User: The target is an EF-Tu-like translation elongation factor GTPase from Paenibacillus, possibly a single domain of it, and the binder is a nanobody.

Target sequence: MFTIEVEDVFEAQGKGGVIAGRILNNSSILKVGDNLISSEDDGVSIPVKQIQLMNYEVGIQNIKHIGILTNVSVTSLREHVGKRLHKK

Starting nanobody: QVQLQESGGGLVQAGGSLRLSCAASGRISSDGAMGWFRQAPGKEREFVAAVLEAFDLTYYADSVKGRFTISRDNAKNTVFLQMNSLKPEDTAVYYCAGKEIFLRLDRAGAYDYWGKGTQVTVSS

Predicted starting complex, target first:
């Protein structure tokens, strides 16, 4: 299972929306080409186009945050801020 | 520690343009961001724009979209802010800022490094 809490979203001009999230569960690995889904909105499937793991303290702490480039508009992604998404 | 130094501020008439530069003394993480904030007298520092190495991404405050362009040069340690169609409301001290992760790009309190600021004055 891979689960994030969406903390922030922003537009990657010319590329789509970016999700910045806190990793809640990483017992499985999220990969480019996977889809993120919401338990709250049937039919939502957010393709993962690029992944950036965020590590702000080298060598001391586990990676706790992730950036995910999607092809979904930032307007659509805003509905998920403060909510959870998980790997299908 | 990264040191940031802004340049290019000045006085310009409304409708005019300015180009700000920010030179960094070292590299900010590939997970990070560099950006610009501004502060008018009596107001809190507000977000203007950010650029990330990750995803080759730029991000703008709504108030400047279409008028301002943030970019990096070939050196990667320098960021520019091209400001076009300037308005008196753009008058402020402009600060370059940097952070080691690209979380909360529009929150001044989340940035780790700050320049001294450069004054931009737009006359009507």
């Amino acid at each position: 299972m891979f689960t994030i809490e969406v903390e922030d979203v922003f537009e990657a001009q010319g590329k789509g929306g970016v999700i910045a999230g806190r990793i809640l569960n990483n017992s499985s690995i999220l990969k480019v080409g996977d889809n993120l889904i919401s338990s709250e909105d049937d039919g939502v499937s957010i393709p993962v186009k690029q992944i950036q793991l965020m590590n702000y303290e080298v060598g001391i702490q586990n990676i706790k945050h992730i950036g995910i480039l999607t092809n979904v508009s930032v307007t659509s992604l805003r509905e998920h801020v403060g909510k959870r998404l998980h790997k299908k | 520690q990264v040191q940031l130094q802004e340049s290019g501020g000045g006085l310009v008439q409304a409708g005019g343009s300015l180009r700000l530069s920010c030179a960094a003394s070292g590299r900010i993480s590939s997970d990070g961001a560099m950006g610009w904030f501004r502060q008018a007298p009596g107001k809190e520092r507000e977000f203007v724009a950010a650029v990330l190495e990750a995803f080759d991404l730029t991000y703008y405050a709504d108030s400047v979209k279409g008028r301002f362009t943030i970019s990096r040069d070939n050196a990667k340690n320098t960021v520019f802010l091209q400001m076009n169609s300037l308005k008196p409301e753009d008058t402020a001290v402009y600060y370059c800022a940097g952070k080691e992760i690209f979380l909360r790009l529009d929150r001044a309190g989340a940035y780790d490094y700050w320049g001294k600021g450069t004054q931009v004055t737009v006359s009507s």

Where do they meet?

Expert: On a face of target strands and adjoining loops, where the target's hydrophobic F10, V18, A20 and M54 lie among polar residues such as D8, K15 and Q52. All structures and binding outcomes here are computed predictions, not assay measurements. Numbering is sequential along each chain, and residues belong to the binder unless assigned to the target.

User: Would F55Y/L57W/T58Q/L103Y make a stronger or weaker binder?

Expert: Much weaker, by prediction. In the starting CDR2, F55 nestles against target V18, Q50 to Q52 and G67 to L69, L57 covers target F10, A12 and V18, and T58 is peripheral. In CDR3, L103 meets target A20, M54 and H65. The variant cannot be placed reliably, perhaps because larger side chains crowd this face.

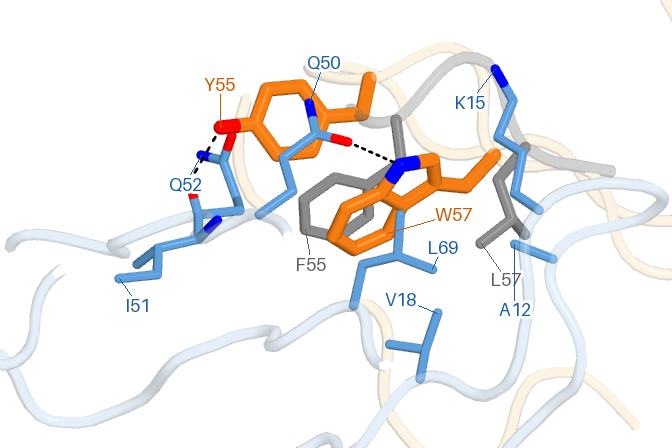
F55Y and L57W near target A12, V18 and Q52, with old side chains gray, new ones orange and target residues blue. The close-ups each come from a single predicted structure, whose polar contacts are dashed; the text goes by what most predictions agree on, which may be fewer bonds.

User: Should I expect A54S/F55L/I101V/F102L to boost binding?

Expert: No, expect a steep decline. A54 rests on target Q52, while CDR3's I101 and F102 share target M54. Shrinking both, along with F55, plausibly loosens the hydrophobic fit, though no dependable complex emerges to show it.

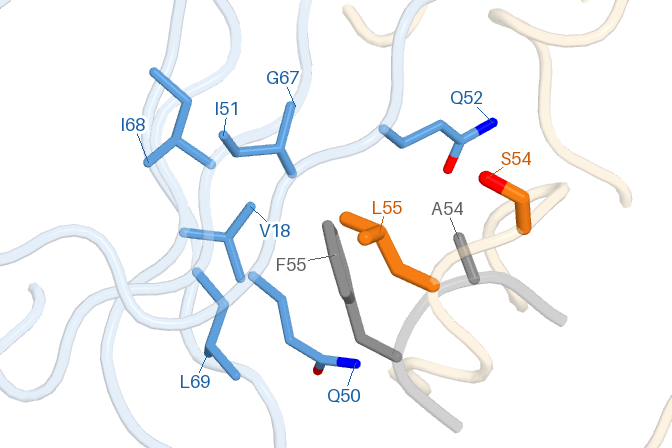
F55L and A54S beside target V18, Q52 and L69.

User: Does D56M alone make a better or worse binder?

Expert: A worse one, as modelled. D56 in CDR2 only grazes target K15, and with methionine the binding position becomes uncertain. Its negative charge may matter more than that light contact suggests.

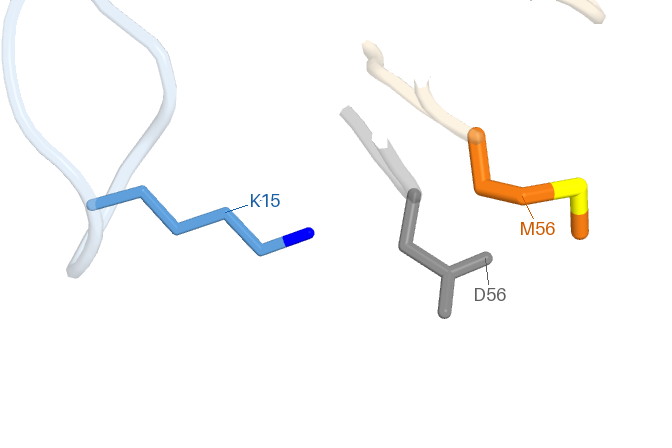
D56M beside target K15.

User: Rate L52A/T58V/Y59E for binding.

Expert: Beneficial, the prediction says, so this variant becomes the current lead. Within CDR2, positions 52 and 59 give up their packing against target F10, and V58 just brushes target Q13. D56 gains a salt bridge to target K15, while F55 loses its backbone hydrogen bond to that lysine and F102 leaves target G67. The bridge may offset the losses, but no single mutation can be credited.

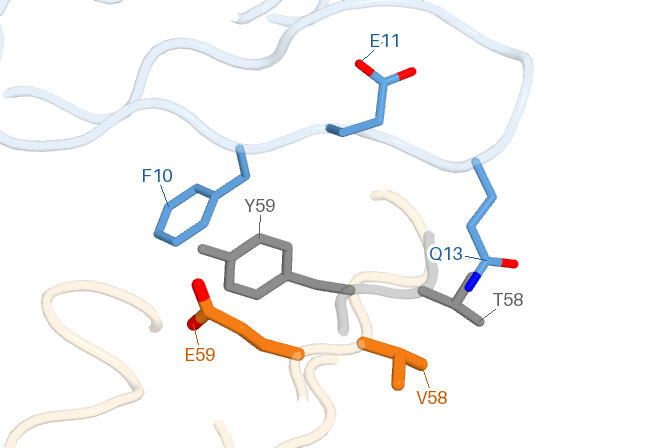
Y59E and T58V near target F10, E11 and Q13.

User: Is D31Q/I101V/R104L harmful or helpful to the complex?

Expert: Very harmful, as computed. In the current lead, CDR1's D31 hydrogen-bonds to target Q52, I101 lies against target M54, Y56 and H65, and CDR3's R104 forms a salt bridge with target E7. The variant's arrangement is unresolved, but leucine cannot supply that charge pairing.

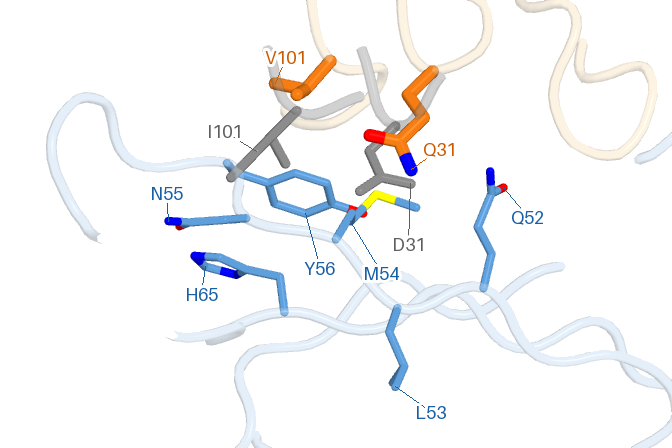
D31Q and I101V near target Q52, M54 and Y56.

User: Would you call F55L/D56K/L103M stronger or weaker?

Expert: Far weaker in the predictions, with no convincing fit. It removes the F55 ring and alters the side chain touching target A20 and H65. Lysine at 56 could also repel target K15, which aspartate attracts.

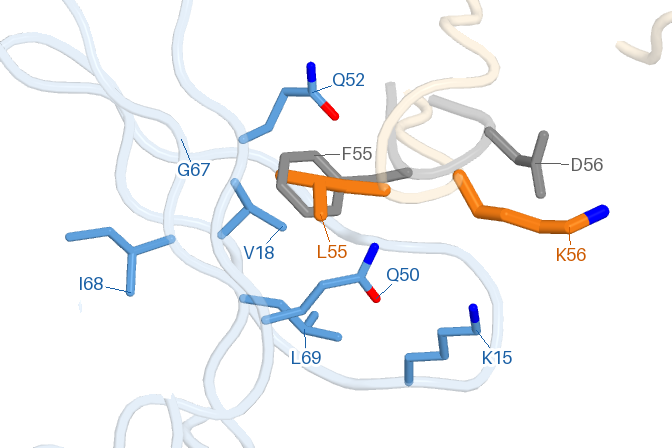
F55L and D56K near target K15, V18 and Q52.

User: Is a boost likely from D31N/D56H/L103F?

Expert: No, expect a decline. N31 keeps the hydrogen bond to target Q52, and F103 adds contacts with target E7, G21 and M54. However, H56 forfeits the salt bridge to target K15, and R104 loses its backbone hydrogen bond to target D8. The extra packing apparently fails to compensate.

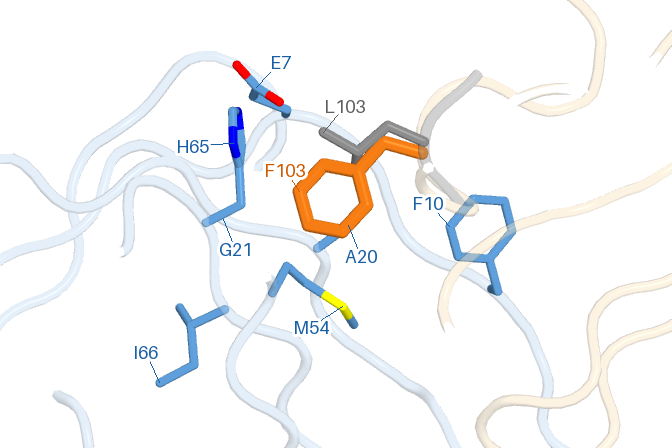
L103F among target E7, A20, M54 and H65.

User: Is the binder better or worse with S30E/D31F/E59S/F102N?

Expert: Much worse, by prediction. S30 in CDR1 and E59 only skim the target, but D31 hydrogen-bonds to target Q52 and F102 sits against target F10 and M54. Swapping polar and hydrophobic character at 31 and 102 probably suits neither spot, although the new contacts are uncertain.

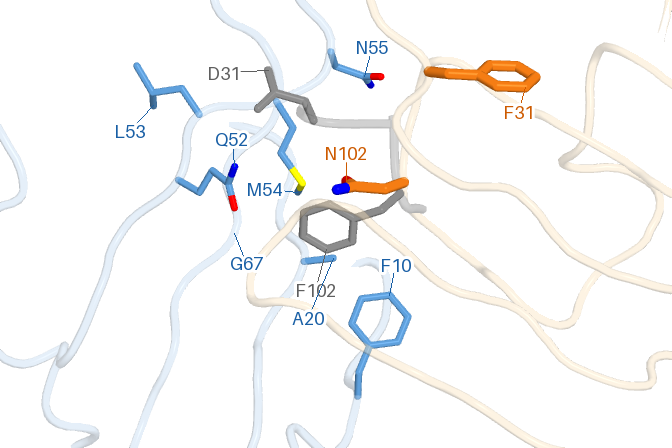
F102N and D31F near target F10, Q52 and M54.

User: How do you rate D31G/F55N/L103F?

Expert: Expected to be very harmful, with no trustworthy placement. Glycine removes the side chain that meets target Q52 and M54, and small, polar asparagine seems a poor substitute for F55's broad ring. The part played by F103 cannot be separated out.

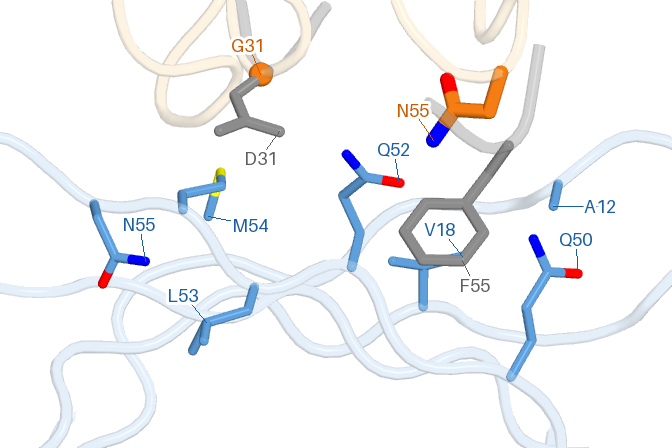
F55N and D31G laid onto the current lead's pose, near target V18, Q52 and M54.

User: Does the reversion A52L help or harm?

Expert: It harms predicted binding. A52 has no consistent target contact, yet restoring leucine leaves the complex poorly defined. The contacts do not explain this.

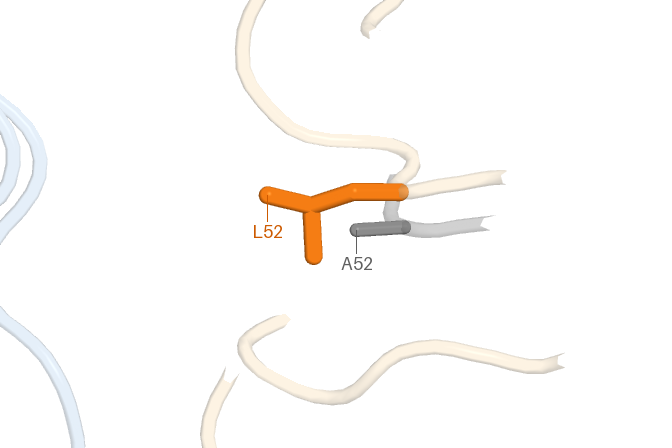
A52L, with no target residue close enough to draw.

User: Would D31Y/I101L/F102Y/L103F bind more strongly or more weakly?

Expert: Far more weakly, as modelled. Residues 101 to 103 cover target F10, A20, M54, Y56 and H65, with D31 also against target M54. Added aromatic bulk may overfill this patch, but there is no reliable structure to confirm it.

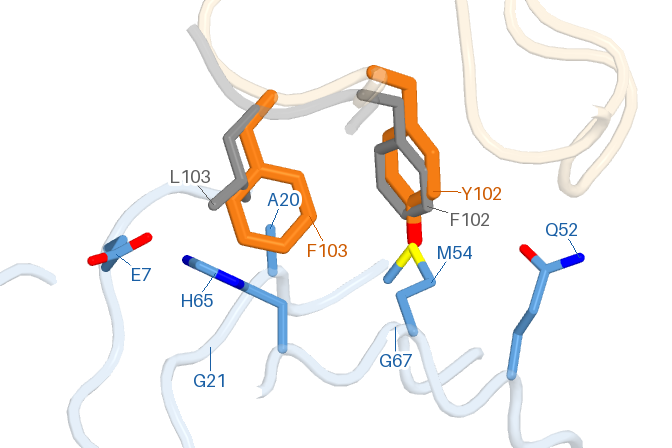
L103F and F102Y near target A20, M54 and H65.

User: Should D31Y/F55Y/L57N/V58L improve binding?

Expert: No, expect a large drop, with the geometry left unclear. V58 is marginal, but L57 touches target F10 and A12, where asparagine would be less hydrophobic. Tyrosine might also disturb D31's hydrogen bond and put a hydroxyl in F55's close surroundings.

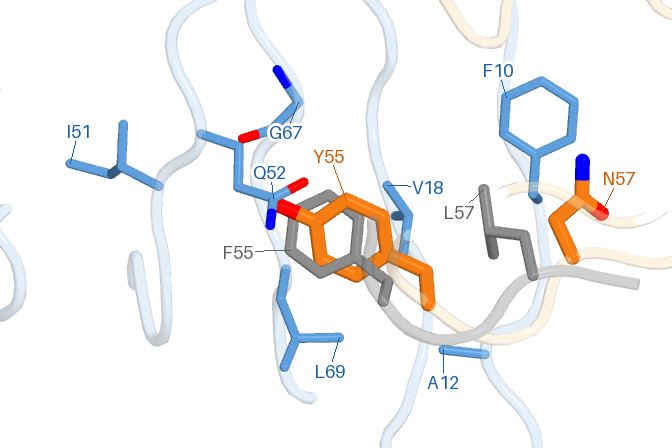
F55Y and L57N near target F10, A12 and V18.

User: Does F55R/I101T/R104K give a better or worse binder?

Expert: A far worse one, computationally, with no settled binding mode. Arginine brings charge to where F55 meets target V18 and L69, which is probably costly. Threonine also trims I101's hydrophobic surface, and lysine may not reproduce R104's pairing with target E7.

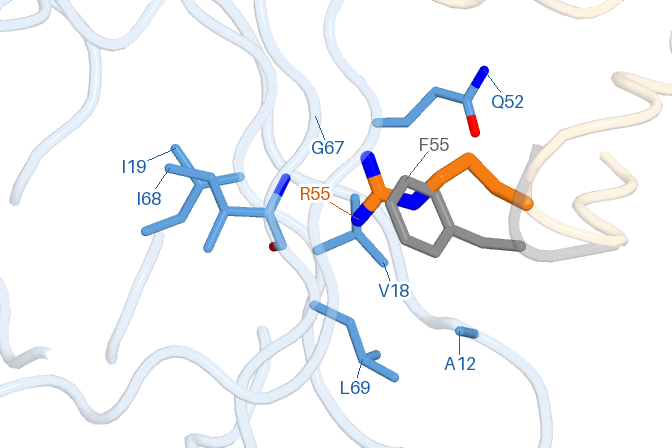
F55R laid onto the current lead's pose, near target V18, Q52 and L69.

User: Rate L57A as a mutation.

Expert: Beneficial, by prediction, and it joins the current lead. Leucine contacts target F10 and A12, whereas alanine contacts target F10 and V18. Neighboring V58 now rests against target E11 and forms a backbone-to-backbone hydrogen bond with it. The smaller side chain seems to let CDR2 approach the target strand, and the gain comes despite losing D56's salt bridge.

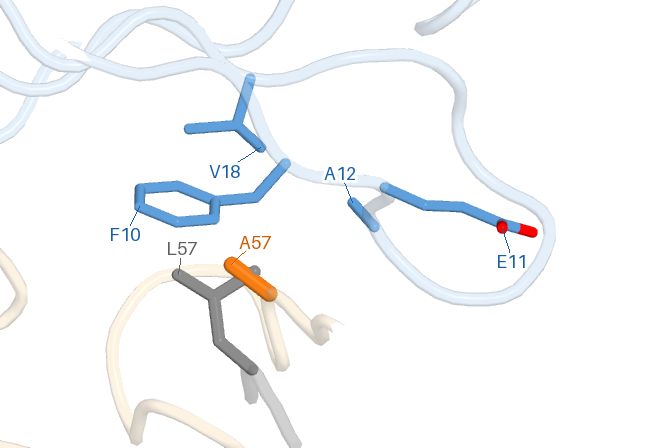
L57A among target F10, E11, A12 and V18.

User: Is F55D/F102Y/L103N/R104N helpful or harmful?

Expert: Severely harmful in the modelling, which finds no credible complex. Aspartate would put charge in F55's hydrophobic niche, Y102 and N103 add polarity around target A20, and N104 cannot form a salt bridge with target E7. Any of these could contribute.

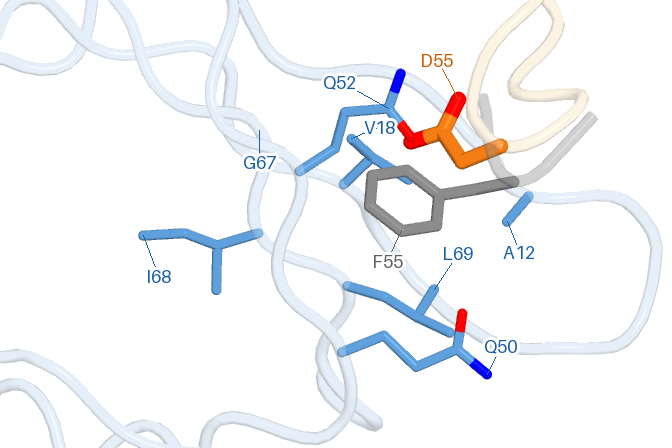
F55D laid onto the current lead's pose, near target V18, Q52 and L69.

User: With A52L/E59V/I101T/F102I, is the result stronger or weaker?

Expert: Much stronger, as predicted, making this the current lead. L52 regains contact with target F10, and V59 replaces a charge beside that ring. I102 retains target F10, A20 and M54 but not V18, while T101 keeps only target Y56. Backbone hydrogen bonds form from F55 to target K15 and from V58 to target Q13, and D31 reaches target Y56. Meanwhile, S30 and D31 lose hydrogen bonds to target Q52, and A57 leaves target F10.

Aliphatic side chains around target F10 may explain the gain, though no mutation is isolated. Since A52L alone is unfavorable in an earlier lead, its effect may depend on its neighbors.

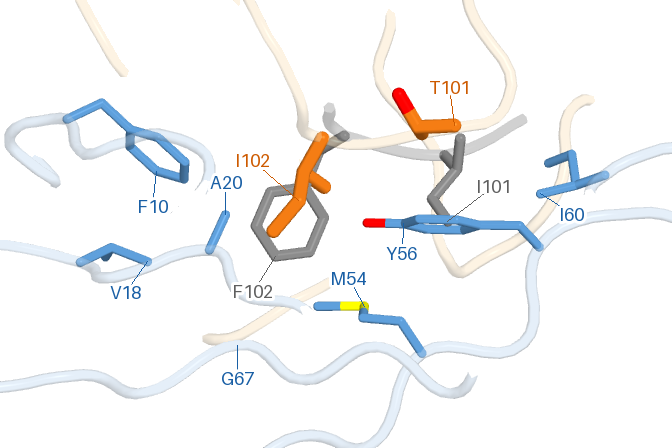
F102I and I101T near target F10, A20, M54 and Y56.

User: Which design is best overall?

Expert: That variant, which carries L57A/T58V/Y59V/I101T/F102I relative to the start, with position 52 back to leucine. Its predicted binding is far better than the starting design's, and its interface is modelled with confidence.

Final sequence: QVQLQESGGGLVQAGGSLRLSCAASGRISSDGAMGWFRQAPGKEREFVAAVLEAFDAVVYADSVKGRFTISRDNAKNTVFLQMNSLKPEDTAVYYCAGKETILRLDRAGAYDYWGKGTQVTVSS

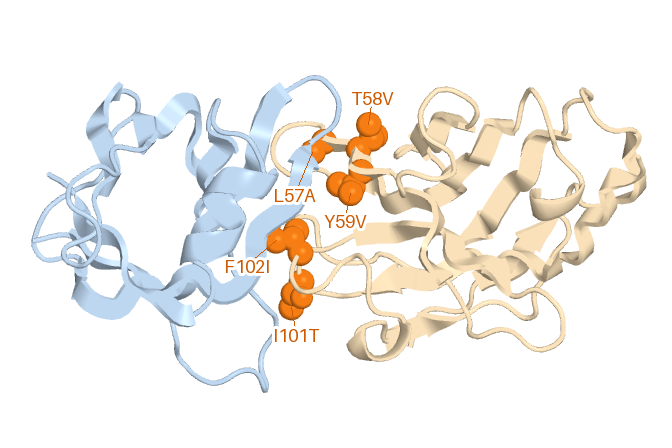
The whole final complex, with the target pale blue, the binder pale orange and side chains that differ from the start as orange spheres.

User: What does this target want from a binder?

Expert: The predictions favor phenylalanine at 55, spread over target V18, Q50 to Q52 and G67 to L69, and aliphatic L52, V59, I102 and L105 around target F10. They also favor a small residue at 57, apparently allowing backbone pairing through V58. D31 contacts the target's M54 to Y56 loop, where threonine suffices at 101. L103 meets target E7, and R104 makes a backbone hydrogen bond to target D8. Aspartate is preferred to methionine at 56, although its salt bridge is dispensable.

They disfavor variants that replace F55, D31, L103 or R104, or put polar groups at 102, though all those mutations come in combinations, so individual blame is uncertain. Overall, they favor compact hydrophobic packing and backbone hydrogen bonds over added aromatic bulk.